The target is an ArsR-type helix-turn-helix domain protein from an unclassified Spirochaetota bacterium, and the binder is a 63-residue miniprotein.

Target sequence: MVQNKLAKVEEGAALLKALSHPVRLLILKTLMKEKCNVTNLEKISGLSQSGVSQHLRILRLSGIIEAQRDGKEICYKIINPMSVKVIEVLCSGSN

Starting binder: STIDELIEFAKDLYEVGVEKGDKEYLKYGKMLVKILLEYGDMSEEQRDEVEELYREIIEELAQ

Predicted starting complex, target first:
């Protein structure tokens, strides 16, 4: 029981750590609205392709987003349920 | 509900942080509680519960 709770808390803490960056939060808030490719995320964030790609890699390796091929482009969407829930709460105040 | 699940997760972060004496878990619990208080669409009962958890986390972080 305690070991299972610890594992879930450690996983969740790692997710919260990955969410604790202004650029990554901006990316995730954008992805809540629609799938986006790297070029669109560059425009929204103001970062270079390599800067955006590095943040996307962190989010992908943390299990928060996944890459999807859409024709010739690669797009991203949020797949982690806890991350979706956190971002949904953050977005509810912007209505 | 989403709110209830996030409250439960924040409680788990607090409990593990206290049990292990690990302020990093308390800091993440604080982050989540602040998000809930600022942005969460909560009942008065849920808000009271989260406000109490916030006070407990702050007390532990101050030690």
């Amino acid at each position: 029981m305690v070991q299972n709770k610890l594992a879930k808390v450690e996983e969740g803490a790692a997710l919260l750590k990955a969410l604790s960056h202004p650029v990554r939060l901006l990316i995730l808030k954008t992805l809540m609205k629609e799938k986006c490719n790297v070029t669109n995320l560059e425009k929204i964030s103001g970062l270079s392709q390599s800067g955006v790609s590095q943040h996307l890699r962190i989010l992908r390796l943390s299990g928060i987003i996944e890459a999807q091929r859409d024709g010739k482009e690669i797009c991203y969407k949020i797949i982690n349920p806890m991350s979706v829930k956190v971002i949904e709460v953050l977005c509810s105040g912007s209505n | 509900s989403t709110i209830d699940e996030l409250i439960e997760f924040a409680k788990d972060l607090y409990e593990v942080g206290v049990e292990k004496g690990d302020k990093e878990y308390l800091k993440y619990g604080k982050m989540l509680v602040k998000i809930l208080l600022e942005y969460g669409d909560m009942s008065e009962e849920q808000r009271d519960e989260v406000e109490e958890l916030y006070r407990e986390i702050i007390e532990e972080l101050a030690q």

The site is a helical surface formed mainly by the two ends of the target chain. Val9, Gly12, Ala13, Leu16, Met82, Val86, Val89 and Leu90 make it largely nonpolar, with charges at Lys5, Glu10, Lys17 and Lys85. The binder lays its first two helices against it. Every structure and binding outcome here comes from computation, and none from experiment.

The first mutant, L13K/E15W/K20W/Y39Q, is predicted to bind far more weakly than the starting design. It has no reliable docked structure, so we can only read the old contacts: the binder's Leu13 lay on target Val9, Glu15 paired with Lys5, Lys20 touched Leu6, and Tyr39 covered Val89 and Leu90. A charge facing Val9 could be costly, but no single mutation can be blamed.

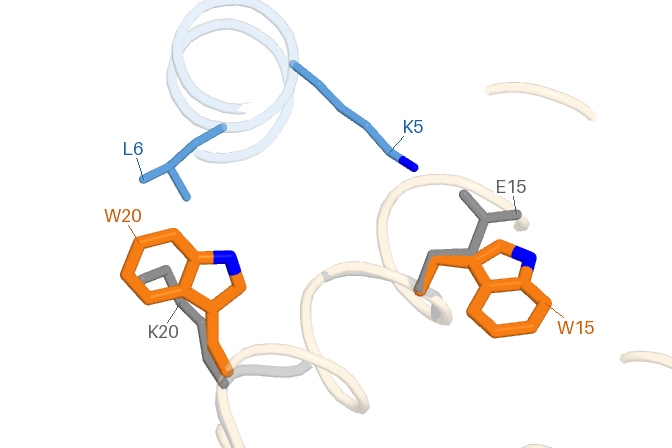
K20W and E15W near target Lys5 and Leu6, with the mutant overlaid on the earlier design's pose, old side chains in gray, new ones in orange and target residues in blue. Each close-up shows one of several predicted models, with close polar atoms joined by dashes; the text follows the consensus of the predictions, so the two can differ.

The F9L mutation seems to help predicted binding. In helix 1, Phe9 touched target Gly12, Leu16 and Met82, and leucine keeps Gly12 and Met82, while binder Asp12 loses its salt bridge to Lys5. Lost contacts hardly explain a gain, but perhaps the smaller side chain seats more comfortably than a rigid ring. Leu9 is carried forward.

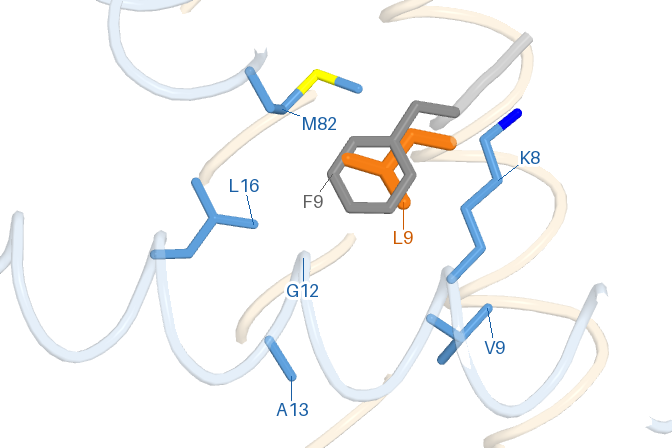
F9L with target Lys8, Val9, Gly12, Ala13, Leu16 and Met82.

For L13F/K27R/K30L/V33A, we'd expect binding on par with the best design so far. Only binder position 13 steadily touches the target, and phenylalanine there adds Gly12 and Leu16 to leucine's Val9 and Ala13. The binder's Leu9, Tyr25 and Met31 each give up a contact, which may cancel the benefit.

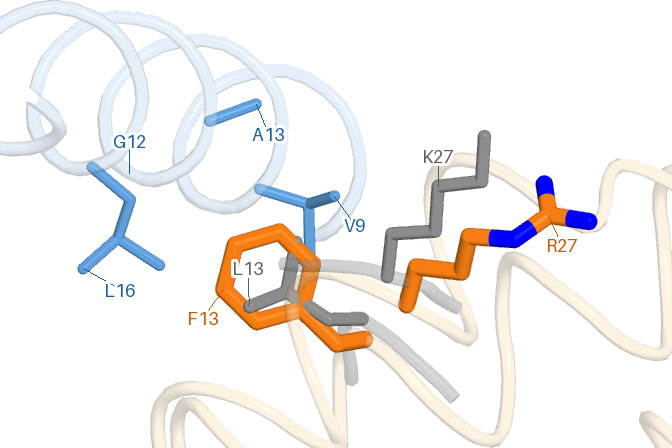
L13F and K27R with target Val9, Gly12, Ala13 and Leu16.

Against the best design so far, I3Y/E5D/D12S/L32A binds much more weakly in the model. The binder's Tyr3 leans on target Val89 and hydrogen-bonds to Ser92, and Asp5 preserves the salt bridge to Lys85. However, Ser12 only grazes Lys5 and Val9, and binder Tyr25 and Met31 lose Ala13 and Leu19. Ala32 brushes Leu16 as leucine did, though it might support the binder's fold less well.

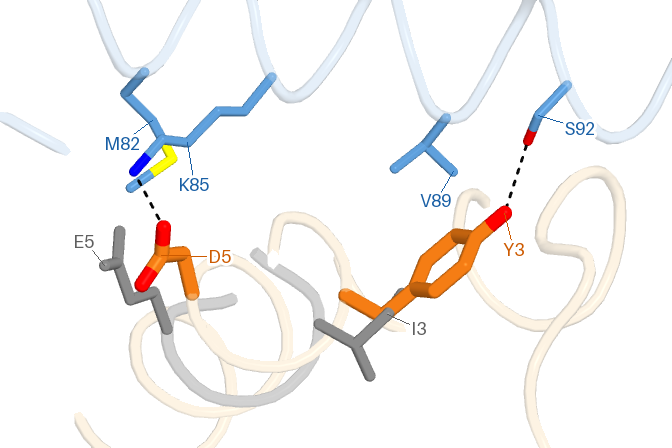
E5D and I3Y with target Met82, Lys85, Val89 and Ser92.

Y39F appears to do little to predicted binding. Either ring, on helix 2, covers target Val89 and Leu90, so the hydroxyl looks dispensable. A backbone hydrogen bond to Ser92 appears, while binder Lys20 leaves target Leu6. Tyrosine stays.

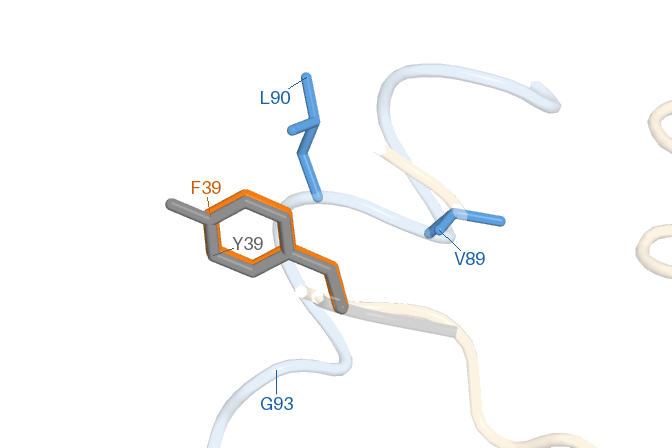
Y39F with target Val89, Leu90 and Gly93.

With Y25F, the expected binding is about that of the best design so far. This helix 2 ring rests on target Val9, Glu10 and Ala13 with or without its hydroxyl, suggesting that the ring does the work. The mutation is not adopted here.

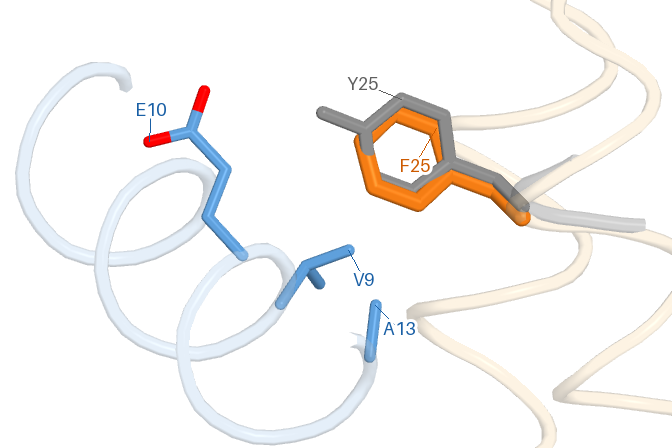
Y25F with target Val9, Glu10 and Ala13.

E5D/L6F/D12Y/L13V comes out as a far weaker predicted binder than the best design so far. The four original helix 1 residues met target Lys85, Val86, Lys5, and Val9 with Ala13, respectively. Two new rings might crowd that face, but the model finds no convincing placement, and the cause stays open.

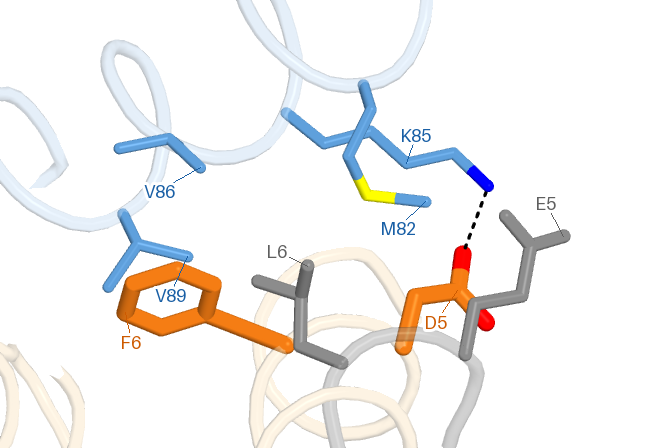
L6F and E5D with target Met82, Lys85, Val86 and Val89.

M31W seems to strengthen modelled binding. Methionine, in helix 2, reached target Leu16 and Leu19, and tryptophan keeps both while adding Ser20, Leu25 and Val86. The broad indole presumably fills a nonpolar patch that a slender chain only partly covers. Binder Asp12 also regains its salt bridge to Lys5, while Leu9 slips off Gly12. Trp31 joins Leu9 in the design.

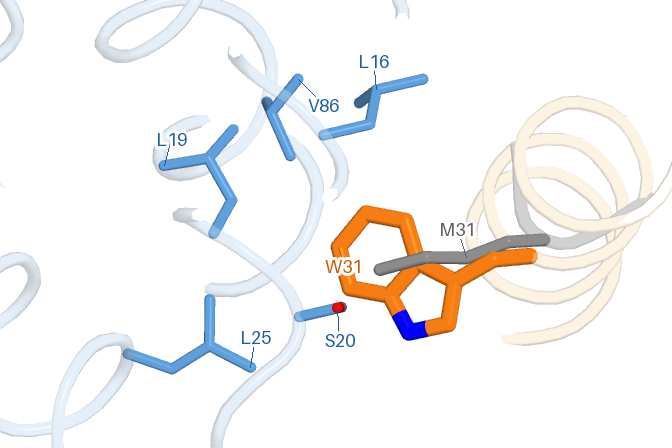
M31W with target Leu16, Leu19, Ser20, Leu25 and Val86.

For K11R/L13V/Y25F/D41R, we'd expect stronger binding than for the best design so far. Neither arginine makes lasting contact with the target, and Val13 and Phe25 both release target Val9 while keeping Ala13. Elsewhere, binder Leu9 gains Leu16, Val16 gains target Leu6, and Lys20 pairs with Glu10, as both salt bridges to Lys5 disappear. Helix 1 may be settling differently. Y25F alone was neutral earlier, and no one mutation can take the credit. All four are kept.

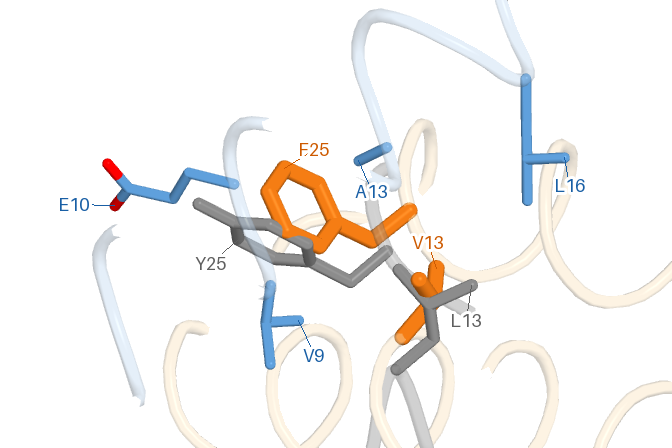
Y25F and L13V with target Val9, Glu10, Ala13 and Leu16.

Set against this new best design, the reversion W31M is computed to bind far more weakly. Methionine holds target Leu16 and Leu19 but surrenders Ser20, Leu25 and Val86, and binder Val13 loses Ala13. That supports the idea that this patch needs broad coverage.

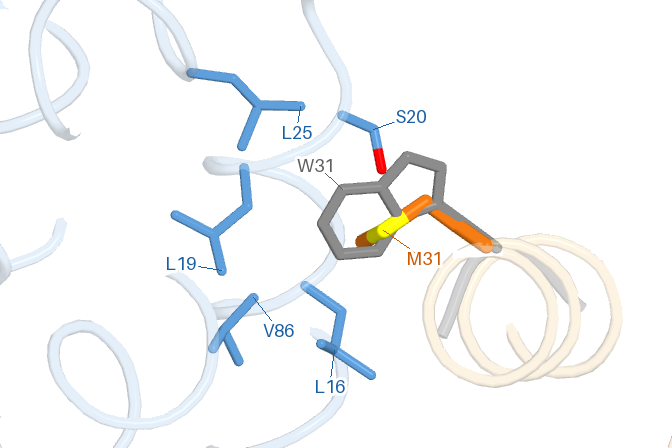
W31M with target Leu16, Leu19, Ser20, Leu25 and Val86.

Y39N seems to leave predicted binding about where it was. Asparagine still touches target Val89 and Leu90 and adds Gly93, so this end of the site apparently does not require a ring. The design retains tyrosine.

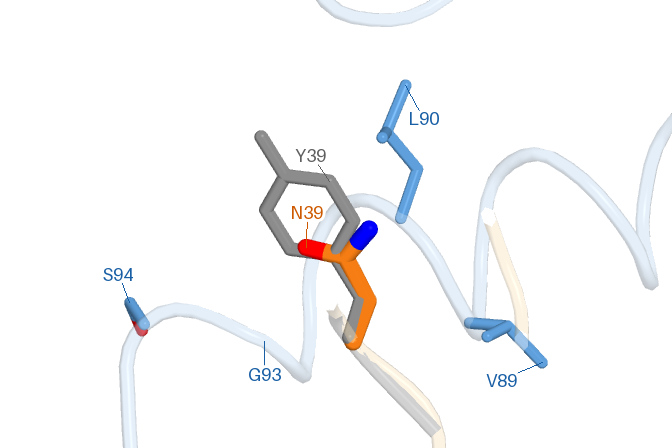
Y39N with target Val89, Leu90, Gly93 and Ser94.

With F25L, we'd expect weaker binding than with the best design so far. Phenylalanine lay across target Glu10 and Ala13, whereas leucine reaches only Val9. Helix 1 trades contacts with Val9, Ala13 and Leu6 of the target for ones with Lys5. A flat ring, whether tyrosine or phenylalanine, probably suits this surface better than a branched chain.

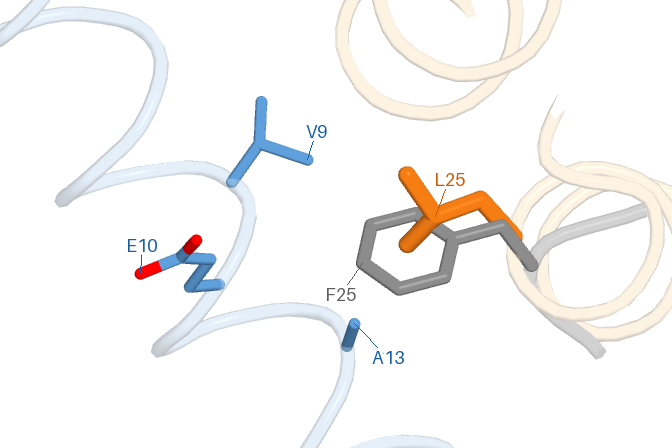
F25L with target Val9, Glu10 and Ala13.

The T2Y mutant binds more weakly in the model than the best design so far. At the start of helix 1, tyrosine keeps threonine's contact with target Lys85 and adds Val89, so the contacts do not explain the loss. Threonine often caps a helix, and that role may be what is missed.

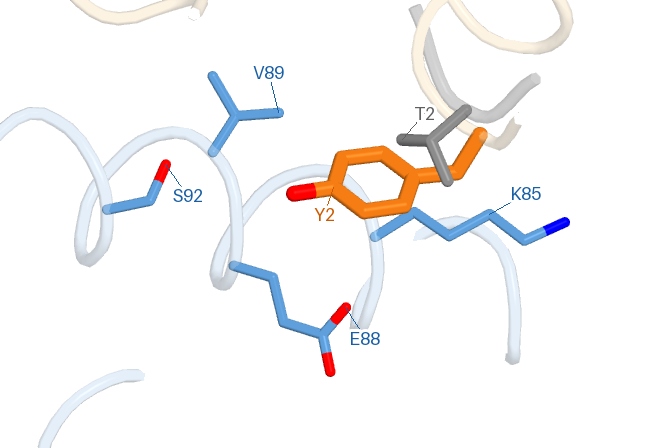
T2Y with target Lys85, Glu88, Val89 and Ser92.

The reversion L9F appears to hurt predicted binding badly. Phenylalanine adds target Gly12 to Leu16 and Met82, and both Lys5 salt bridges return. Yet the binder's Asp12, Val13 and Leu32 come away from Val9, Ala13 and Leu16, respectively. The ring may prop the surfaces apart, which would fit the earlier gain with leucine.

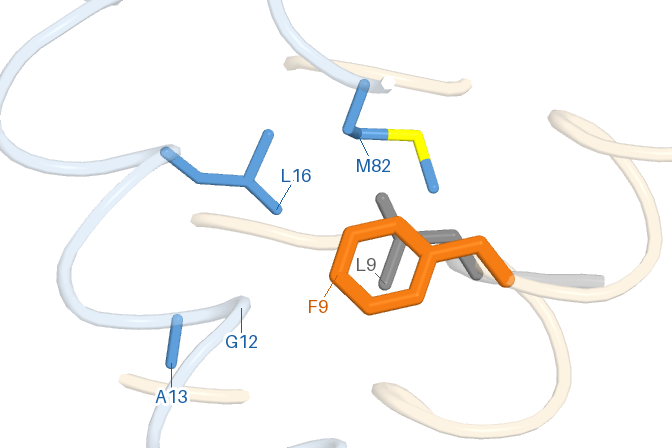
L9F with target Gly12, Ala13, Leu16 and Met82.

For Y28D, expected binding is level with the best design so far. In helix 2, tyrosine covered target Ala13, Leu16 and Lys17. Aspartate loses Ala13 but forms a salt bridge with Lys17, as does binder Glu24, and Asp12 pairs with Lys5 again. Charge pairing plausibly offsets the lost ring, and Tyr28 remains.

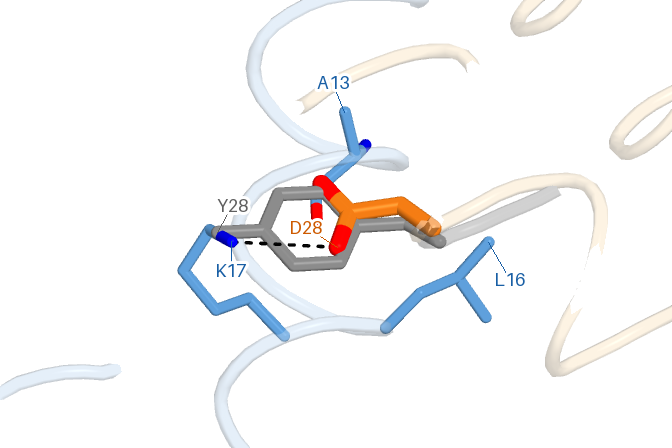
Y28D with target Ala13, Leu16 and Lys17.

W31F and the best design so far are predicted to bind about equally. Phenylalanine misses target Val86 but keeps Leu16, Leu19, Ser20 and Leu25. Since methionine fell short, an aromatic ring reaching Ser20 and Leu25 looks like the important feature. Tryptophan is retained.

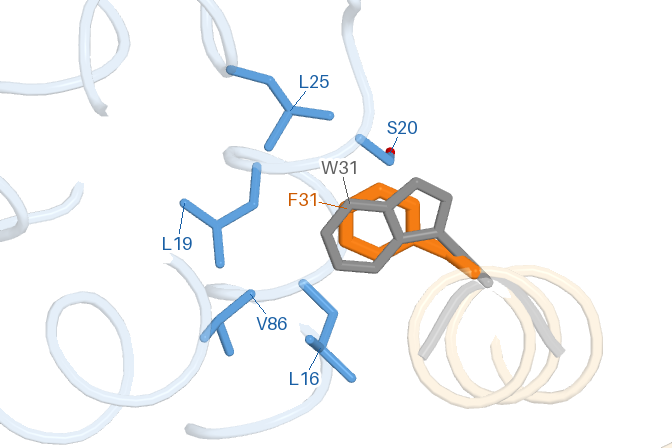
W31F with target Leu16, Leu19, Ser20, Leu25 and Val86.

L6T/K20Q/E38Q/Y39K seems to hurt modelled binding severely. Binder Leu6 sat against target Met82, Lys85 and Val86, while threonine touches only Val89. Gln20 cannot keep the salt bridge to Glu10, and position 38 makes no stable contact either way. Lys39 loses Val89, though it gains backbone hydrogen bonds with Ser92 and Gly93. The lost leucine packing and ion pair are both plausible causes, but neither is tested alone.

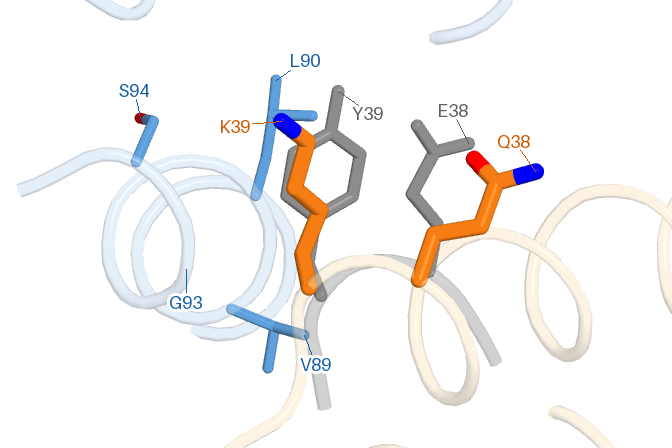
Y39K and E38Q with target Val89, Leu90, Gly93 and Ser94.

The best design overall carries F9L/K11R/L13V/Y25F/M31W/D41R. It has a confidently modelled interface and is predicted to bind far better than the start.

Final binder: STIDELIELARDVYEVGVEKGDKEFLKYGKWLVKILLEYGRMSEEQRDEVEELYREIIEELAQ

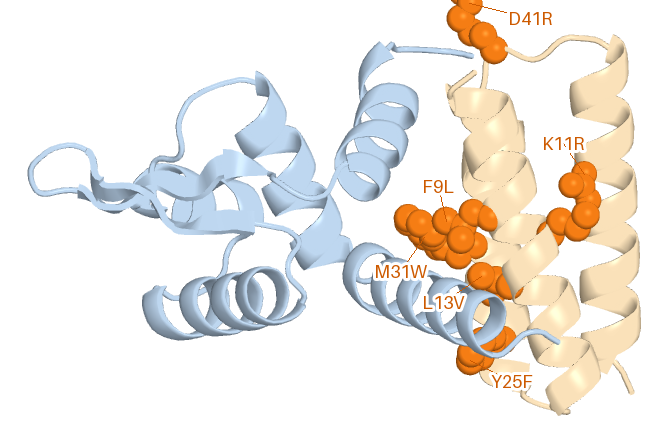
The final complex, with the target in pale blue, the binder in pale orange and side chains that differ from the start as orange spheres.

The predictions favor well-fitted nonpolar packing around target Ala13 and Leu16. The binder does best with tryptophan or phenylalanine at 31, over target Leu16, Leu19, Ser20 and Leu25; leucine at 9, against Leu16 and Met82; and an aromatic ring at 25, over Glu10 and Ala13. Binder Leu6, Val13 and Ile35 extend that packing, and Glu5 and Lys20 pair with target Lys85 and Glu10, although their individual worth is untested. There is more freedom at binder position 28, which takes tyrosine or aspartate beside Lys17, and at 39, which takes tyrosine, phenylalanine or asparagine beside Val89 and Leu90. The predictions disfavor methionine at 31, phenylalanine at 9, leucine at 25 and tyrosine at 2, and they give no reason to pursue salt bridges with target Lys5 at the expense of the central packing.